Side-chain changes in a minibinder against a bacterial GIY-YIG domain-containing protein

The site on this bacterial GIY-YIG domain-containing protein posed a problem of mixed chemistry. Its strands, helices and loops placed aromatic and aliphatic side chains beside acids, lysines and polar backbone groups. Covering such a surface means shielding nonpolar atoms from water while compensating polar ones for the water they lose.

Target sequence: MTGFVYILQSLKNKRYYIGSTSNISRRLEEHNAGESKYTNLTKPFDLVYFQKYDSLTKARQIEYKLKKLKSKIIIKKIIGEKYIKMDP

Starting minibinder, 64 residues: QKPAKDMSRPEMINMLLDKSIRKGTPADIMLVWIASYKRMVEDDDSDAAKALRAKLDRVAAALQ

This is the structural model for those sequences.
């Protein structure tokens, strides 16, 4: 029941994309192969951060909160500190 | 005692690296990811992190 939150940065336009998944390796392959409709036009991507959670539900709650903030400052802080402080 | 289900961050990164190699990820994408992986474990003093950093250097050298 493990979940992951991950942050991608497009090498094409430098924008950050936040996602969550139960299978991080498969999800990353999908993004770089262009199999995700959300990110196909901005591939390739750098995986700039990920964090494991005890459940996919928790990971999705964190993803939602990060997306609502829409803050590059918070994303850069997470990447530098190597930790997402917020709880679901 | 080892936690039966827990993988450390260096162990998870090693798994991701091995899978990318097996799937034939293009060298330029691999080099970008290797740089990010090194940053994620740069302050980790565990044996797994030390081994991972050495492996990341070897893979990067082979791709250049």
């Amino acid at each position: 029941m493990t979940g992951f939150v991950y942050i991608l940065q497009s090498l094409k336009n430098k924008r950050y994309y936040i996602g969550s998944t139960s299978n991080i390796s498969r999800r990353l392959e999908e993004h770089n192969a262009g199999e995700s409709k959300y990110t196909n036009l901005t591939k390739p991507f750098d995986l700039v951060y990920f964090q494991k959670y005890d459940s996919l539900t928790k990971a999705r709650q964190i993803e939602y909160k990060l997306k609502k903030l829409k803050s590059k400052i918070i994303i850069k802080k997470i990447i530098g500190e190597k930790y997402i402080k917020m709880d679901p | 005692q080892k936690p039966a289900k827990d993988m450390s961050r260096p162990e998870m990164i090693n798994m991701l690296l091995d899978k990318s190699i097996r799937k034939g990820t293009p060298a330029d994408i691999m080099l970008v990811w290797i740089a990010s992986y090194k940053r994620m474990v740069e302050d980790d003093d565990s044996d797994a992190a030390k081994a991972l950093r050495a492996k990341l250097d070897r893979v990067a050298a082979a791709l250049q």

All structures and binding effects described here were predicted by computation, and none was measured. Each design was made by mutating the best binder so far, called the incumbent, and was compared with it.

1. Introducing Ser36→Thr + Asp43→Ala into the binder decreased its predicted affinity. Ser36, in the binder's second helix, had hydrogen-bonded to target Asp46, while binder loop residue Asp43 only grazed target Lys82. The variant could not be placed reliably on the target. Threonine keeps a hydroxyl, but its extra methyl may have hindered that bond; the removed acid could also have mattered.

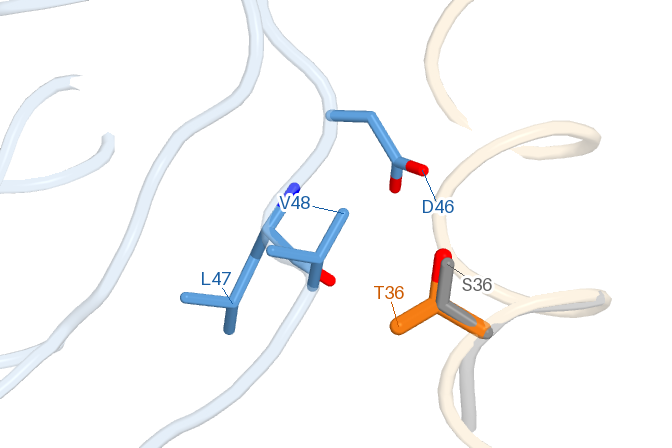
Ser36→Thr overlaid on the earlier pose, with the old side chain gray, the new one orange, and target Asp46, Leu47 and Val48 blue. These views use one predicted model apiece and draw its polar contacts as dashes; the description keeps to bonds found in a majority of the models.

2. The binding outlook for Lys23→Thr + Trp33→Tyr was likely negative. Lys23, in the binder's first helix, had rested against target Glu29. Trp33, in its second, had covered target Asn32 and Asp46 and hydrogen-bonded to the backbone of target Phe45. Both replacements shortened the side chain's reach, but no dependable complex emerged to show which mattered.

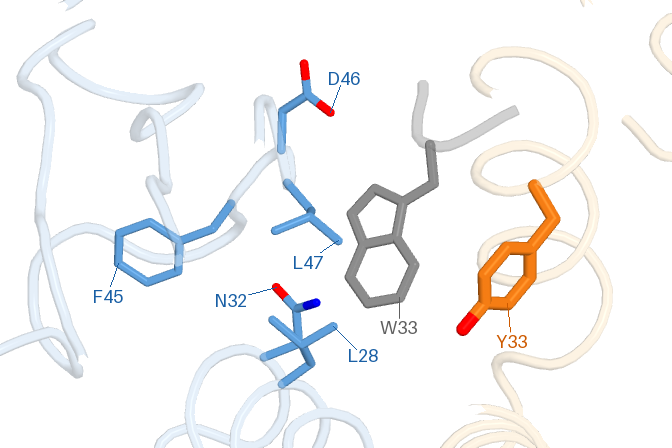
Trp33→Tyr overlaid on the earlier pose, near target Asn32, Phe45 and Asp46.

3. With Trp33→Tyr alone, binding was expected to decrease relative to the incumbent. This mutation was enough to leave the binding geometry uncertain. Tyrosine is also aromatic and can donate a hydrogen bond, but its donor sits elsewhere on a smaller ring system. It probably could not reach the backbone of target Phe45 while lying against target Asn32 and Asp46 as the indole had.

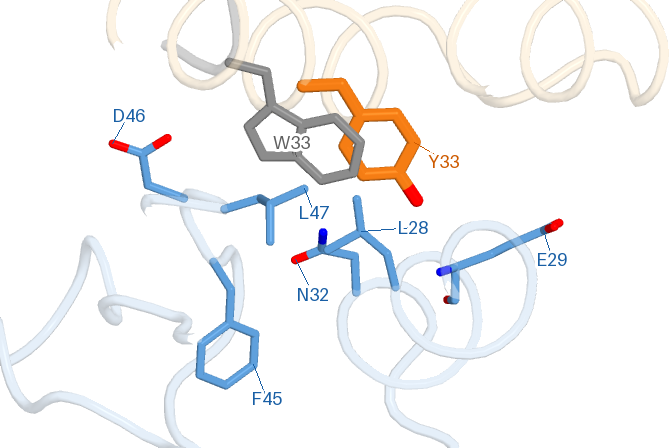
Trp33→Tyr with target Leu28, Glu29, Asn32, Phe45, Asp46 and Leu47.

4. Introducing Lys23→Asn + Arg39→Val + Asp43→Val lowered the computed affinity. Binder Arg39, in the second helix, had hydrogen-bonded to the backbone of target Val48 and Ile79, which a valine side chain cannot do. The binder's contacts from Lys23 to target Glu29 and, marginally, from Asp43 to target Lys82 were also at stake. No reliable pose resulted, and the effects could not be separated.

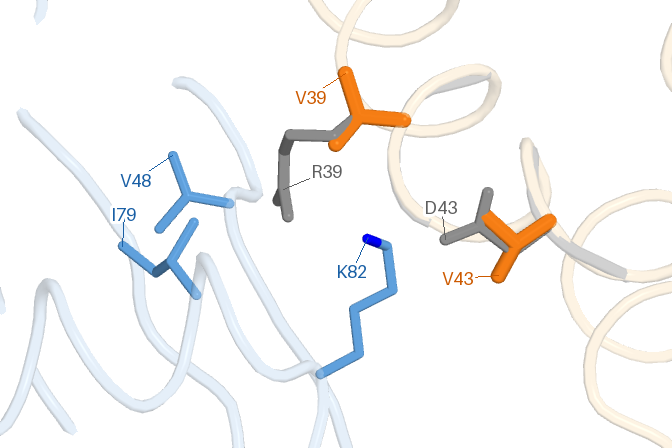
Arg39→Val + Asp43→Val overlaid on the earlier pose, near target Val48, Ile79 and Lys82.

5. For Ile13→Thr + Leu16→Arg, the predicted outlook was negative. On the binder's first helix, Ile13 had lain against target Phe50 and Leu16 against target Ser25. The variant's placement was unresolved. Trading aliphatic side chains for a small polar one and a long cation plausibly spoiled the nonpolar face of this helix.

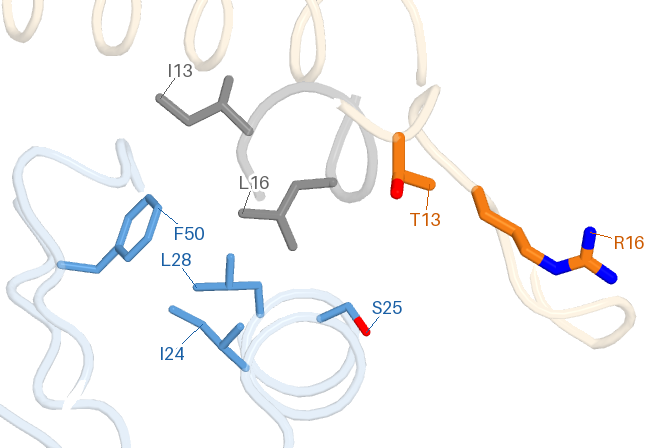
Ile13→Thr + Leu16→Arg overlaid on the earlier pose, near target Ile24, Ser25, Leu28 and Phe50.

6. With Lys5→Glu + Arg9→Ile, binding was expected to fall below that of the incumbent, still the starting design. Binder loop residue Lys5 had only brushed target Lys52. Binder Arg9, in the first helix, had hydrogen-bonded to target Tyr49 and the backbone of target Phe50 while lying against the latter residue. Isoleucine cannot supply those bonds, a possible reason why no trustworthy pose appeared, although neither mutation was isolated.

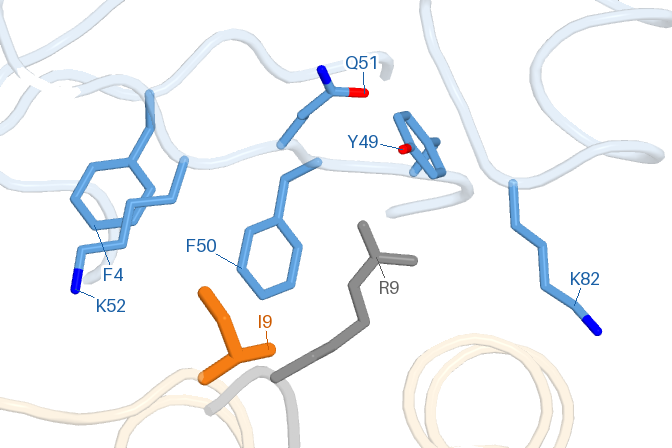
Arg9→Ile with target Tyr49, Phe50, Gln51 and Lys52.

7. Introducing Ala4→Glu + Glu42→Trp greatly increased the predicted affinity, and this design became the incumbent. Binder loop residue Ala4 had made no lasting contact. Glu4 settled against target Phe4, Asn23 and Ile24, and hydrogen-bonded to target Ser25 and the backbone of target Ile24 and Ser25. Those residues begin a helix, where free amide groups suit a carboxylate, so helix capping was a plausible source of the gain. Binder Trp42 still touched target Lys82 but gave up the glutamate's salt bridge. Elsewhere, binder Lys5 gained contact with target Thr2 and binder Met12 with target Ile24, while binder Lys19 and Lys23 stopped resting on target Glu29. Neither mutation could be credited alone.

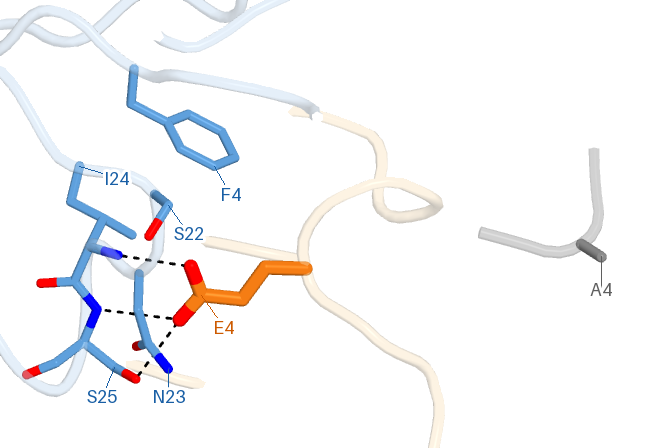
Ala4→Glu with the old binder overlaid on the new pose, near target Phe4, Asn23, Ile24 and Ser25.

8. The binding outlook for Lys5→Gln + Asp43→Ser was likely neutral, and the incumbent was kept. Like the lysine, binder Gln5 touched target Thr2 and made a backbone hydrogen bond to target Lys52. Binder Asp43 had by now formed a salt bridge with target Lys82, whereas Ser43 found no steady partner. That bridge apparently contributed little, unless the glutamine offset its loss.

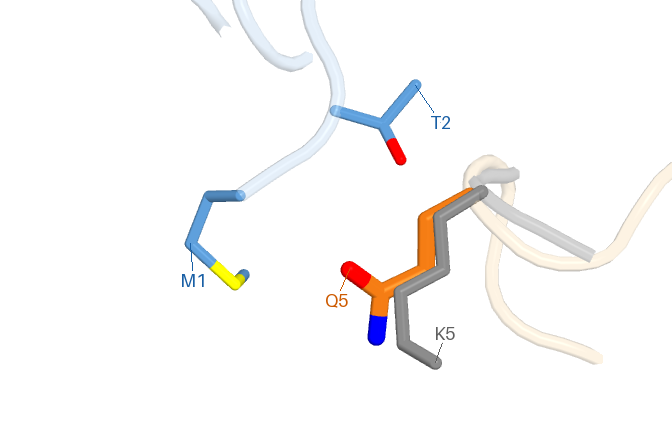
Lys5→Gln with target Met1 and Thr2.

9. With Trp33→Tyr made in this incumbent, binding was expected to decrease sharply. Binder Trp33 had been hydrogen-bonded to the backbone of target Phe45 and seated on target Asp46, and the tyrosine variant again lacked a credible pose. The added contacts at binder position 4 evidently had not made the indole dispensable.

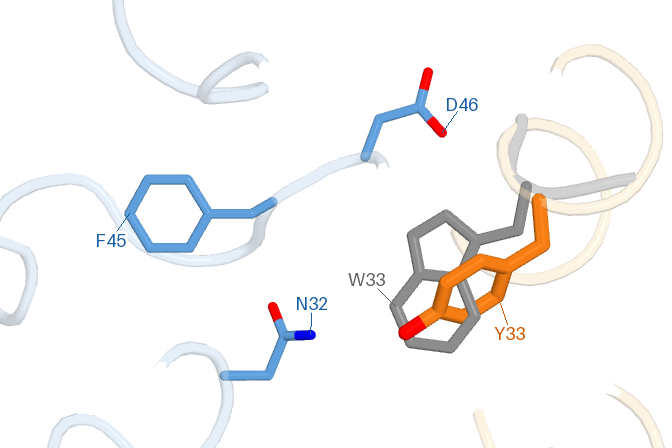
Trp33→Tyr overlaid on the earlier pose, near target Asn32, Phe45 and Asp46.

10. Introducing Val32→Arg + Arg39→Val + Trp42→Tyr greatly reduced the modelled affinity. On the binder's second helix, Val32 had touched target Asp46 and Arg39 target Ile79; in the following loop, Trp42 had touched target Lys82. Arginine near an aspartate might seem attractive, but no reliable complex supported such a pair. Crowding at position 32 or lost reach at position 39 could have contributed.

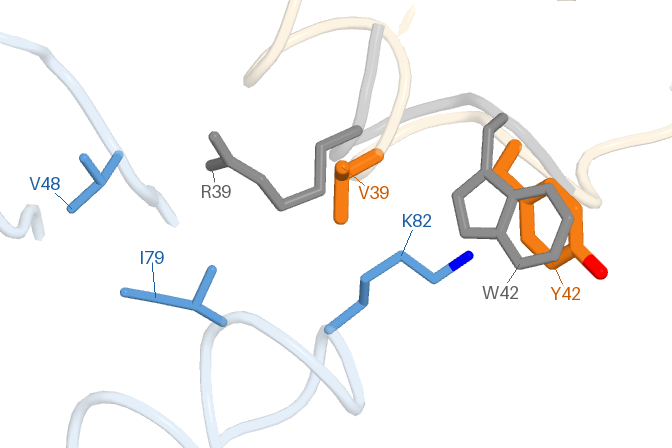
Arg39→Val + Trp42→Tyr with target Val48, Ile79 and Lys82.

11. For Lys5→Glu + Met15→Phe + Ile29→Thr, the predicted outlook was positive, and all were carried forward. Binder Glu5 kept the contact with target Thr2 and the backbone bond to target Lys52. In the binder's first helix, Phe15 lay against target Ser25, which methionine had only skimmed. In its second, Thr29 scarcely reached target Pro44, whereas isoleucine had contacted both that residue and target Leu11. Binder Trp33 also regained contact with target Asn32. The broad phenyl ring may have helped, but its share was not isolated.

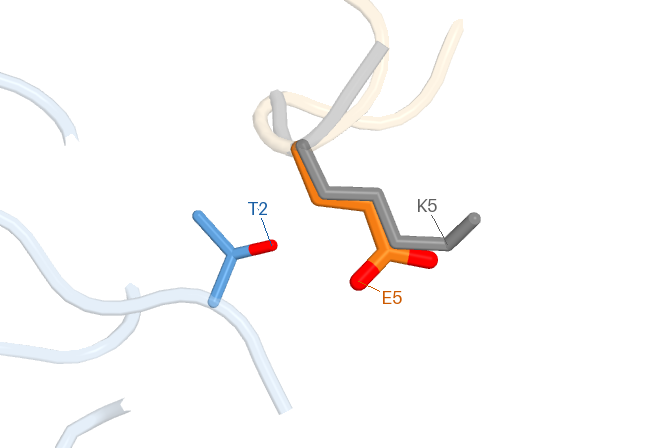
Lys5→Glu with target Thr2.

12. With Asp6→Gly + Arg9→Asp + Arg39→Gly, binding was expected to drop far below the incumbent's. Binder loop residue Asp6 had made only glancing contact with target Lys52, as had binder Arg39 with target Val48, Ile79 and Lys82. Binder Arg9 had lain on target Phe50 and bonded to its backbone, a role ill suited to a short acid. Glycine may also have loosened the second helix. No convincing pose was available to distinguish these explanations.

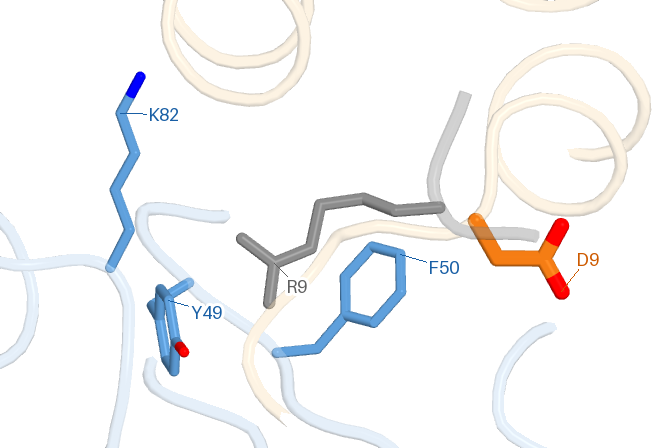
Arg9→Asp with target Tyr49, Phe50 and Lys82.

13. Introducing Arg9→Lys + Leu16→Asp + Arg39→Glu cut the predicted affinity severely and left the complex undefined. Binder Leu16 had nestled against target Ser25 and Leu28, where an aspartate would probably be costly to bury. At binder position 9, lysine kept the charge but lacked arginine's arrangement of donors for the backbone of target Phe50. Binder Arg39 had been only lightly engaged, though its charge reversal could not be dismissed.

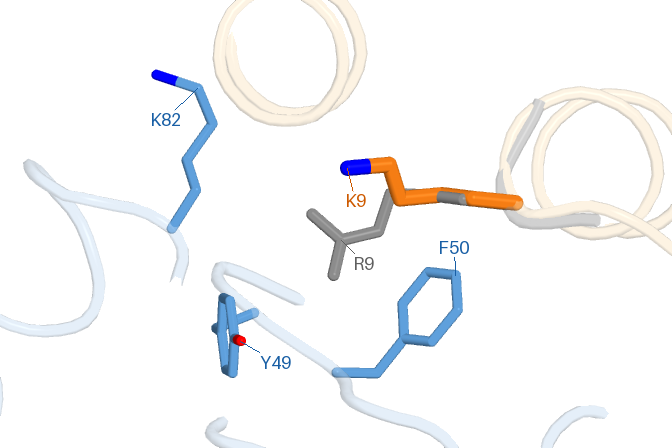
Arg9→Lys overlaid on the earlier pose, near target Tyr49, Phe50 and Lys82.

14. The computed outlook for Glu4→Ala + Glu5→Lys + Phe15→Met was strongly negative. These reversions removed the binder carboxylate bonded to target Ile24 and Ser25 and the ring resting on target Ser25, and reversed the charge beside target Thr2. The variant could not be positioned with confidence. Of the accepted mutations it retained only Thr29 and Trp42, which seemed unable to sustain the gains by themselves.

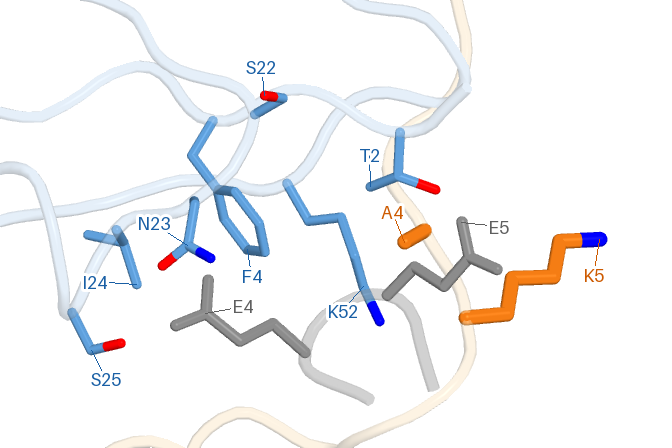
Glu4→Ala + Glu5→Lys overlaid on the earlier pose, near target Thr2, Phe4, Ile24, Ser25 and Lys52.

15. With Trp42→Glu, binding was expected to increase, and this design became the incumbent. Binder Trp42 no longer had a persistent partner, whereas Glu42 lay against target Lys82 and restored the salt bridge. Charge pairing appeared to suit this loop position better than aromatic bulk. The result also suggested that Glu4 had driven the gain in design 7, with tryptophan as a passenger.

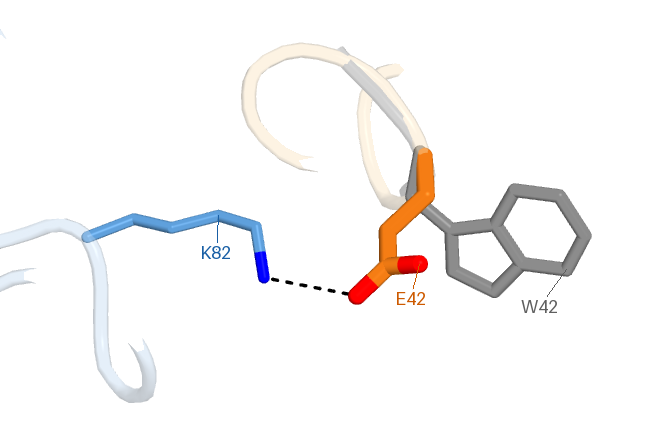
Trp42→Glu with target Lys82.

16. Introducing Lys19→Gln + Ser36→Ala + Arg39→Tyr greatly decreased the predicted affinity. In the incumbent, Lys19 of the binder's first helix formed a salt bridge with target Glu29, binder Ser36 hydrogen-bonded to target Asp46, and binder Arg39 leaned on target Ile79. No dependable arrangement was found for the variant. Removing the charge and hydroxyl that partnered the target's acids was a plausible cause, with the tyrosine's effect unknown.

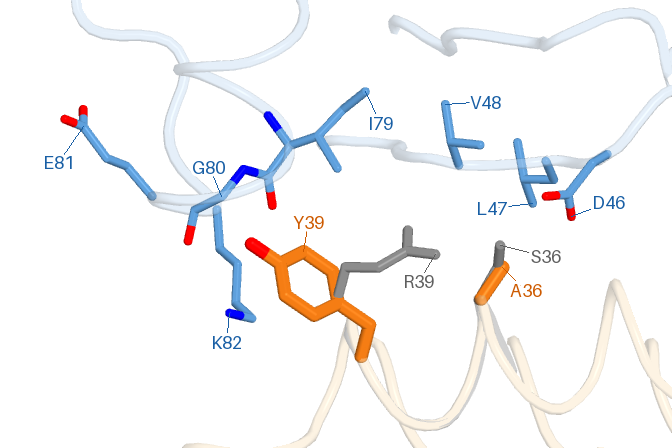
Ser36→Ala + Arg39→Tyr overlaid on the earlier pose, near target Asp46, Val48, Ile79 and Lys82.

17. The binding outlook for Arg9→Thr + Phe15→Asn + Arg39→Trp was likely negative. Binder Thr9 still touched target Phe50 but lost the hydrogen bonds to its backbone and to target Tyr49. Binder Asn15 replaced ring contact with a hydrogen bond to target Ser25. Where arginine had leaned on target Ile79, binder Trp39 bonded to that residue's backbone and touched target Gly80 and Lys82. Binder Glu5 gained a hydrogen bond to target Thr2, while binder Glu42 lost its close packing with target Lys82. The new bonds apparently did not repay the losses.

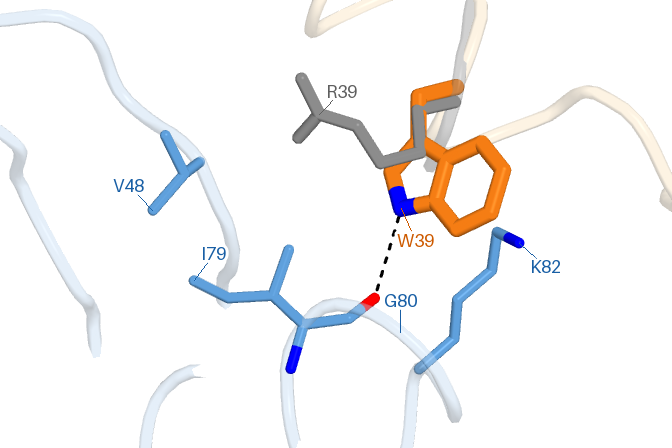
Arg39→Trp with target Val48, Ile79, Gly80 and Lys82.

18. With Val32→Lys, binding was expected to decrease relative to the incumbent. Binder Val32 had fitted against target Leu11 and Asp46. Lysine kept only the leucine contact and formed no salt bridge with the aspartate. Compact shape seemed to matter more here than complementary charge, consistent with the arginine in design 10.

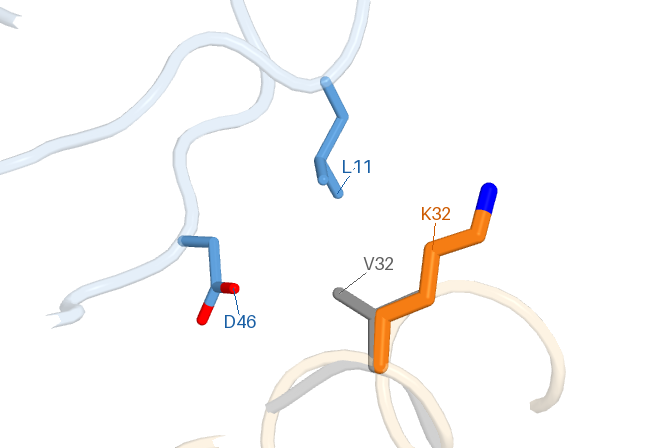
Val32→Lys with target Leu11 and Asp46.

19. Introducing Glu4→Ala + Phe15→Met lowered the modelled affinity, and the incumbent stood. Binder Ala4 still touched target Phe4 but lost target Asn23 and the hydrogen bonds to target Ile24 and Ser25. Binder Met15 hardly reached that serine. Binder Lys19 gained a hydrogen bond to it and packing against target Glu29, apparently without making up the difference. This supported the joint value of the binder's Glu4 and Phe15 without separating them.

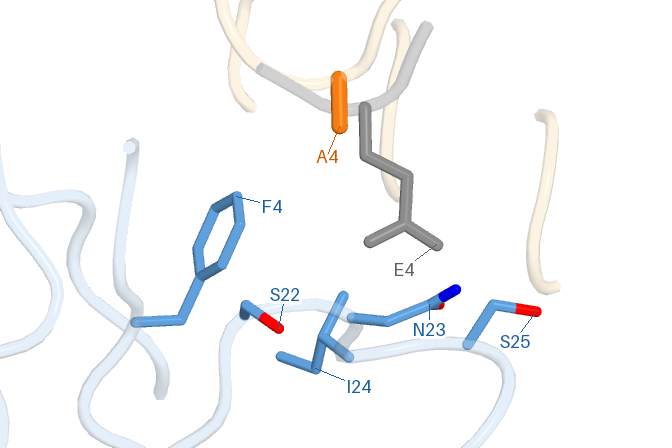
Glu4→Ala with target Phe4, Ser22, Asn23, Ile24 and Ser25.

The best overall was design 15, which differed from the start by Ala4→Glu + Lys5→Glu + Met15→Phe + Ile29→Thr. It was predicted to bind far better than the starting binder, and its interface was modelled with confidence.

Final sequence: QKPEEDMSRPEMINFLLDKSIRKGTPADTMLVWIASYKRMVEDDDSDAAKALRAKLDRVAAALQ

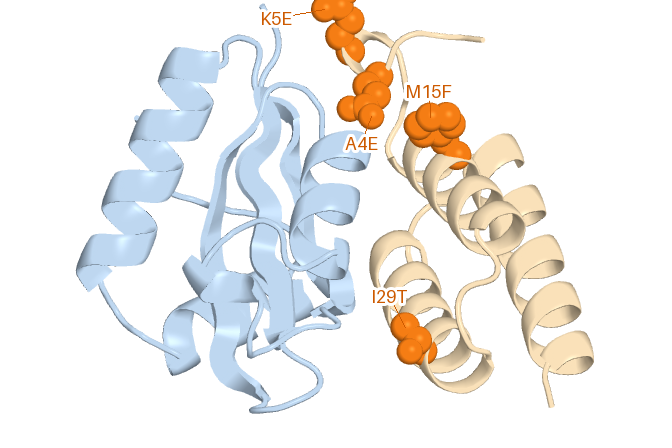
The whole final complex, with the target pale blue, the binder pale orange and side chains that differ from the start as orange spheres.

The predictions favored a nonpolar center with well-placed polar groups around it. In that center, binder Met12, Ile13 and Met40 gathered around target Phe50, binder Leu16 met target Ser25 and Leu28, and binder Phe15 lay on the same serine. Support for these came from contacts and combined mutations, and Met12 and Met40 were never varied.

The clearest preferences in the binder were tryptophan at 33 for the backbone of target Phe45, compact valine at 32 against target Leu11 and Asp46, and glutamate at 42 for target Lys82. Combined mutations pointed strongly to glutamate at 4, capping the target helix at Ile24 and Ser25. More tentatively, they favored arginine at 9 for target Tyr49 and Phe50, and serine at 36 for target Asp46. Every design that replaced binder Arg39 was predicted to bind less well, but each carried other mutations. Binder position 5 kept its contacts as lysine, glutamine or glutamate, and position 43 appeared to tolerate serine.

The predictions argued against treating tyrosine as a substitute for binder Trp33, placing a long cation at 32 merely because an acid lay nearby, and trading the salt bridge at 42 for aromatic bulk. Less directly, they disfavored putting charge at binder position 16 or removing the side chains that hydrogen-bonded to the target's backbone.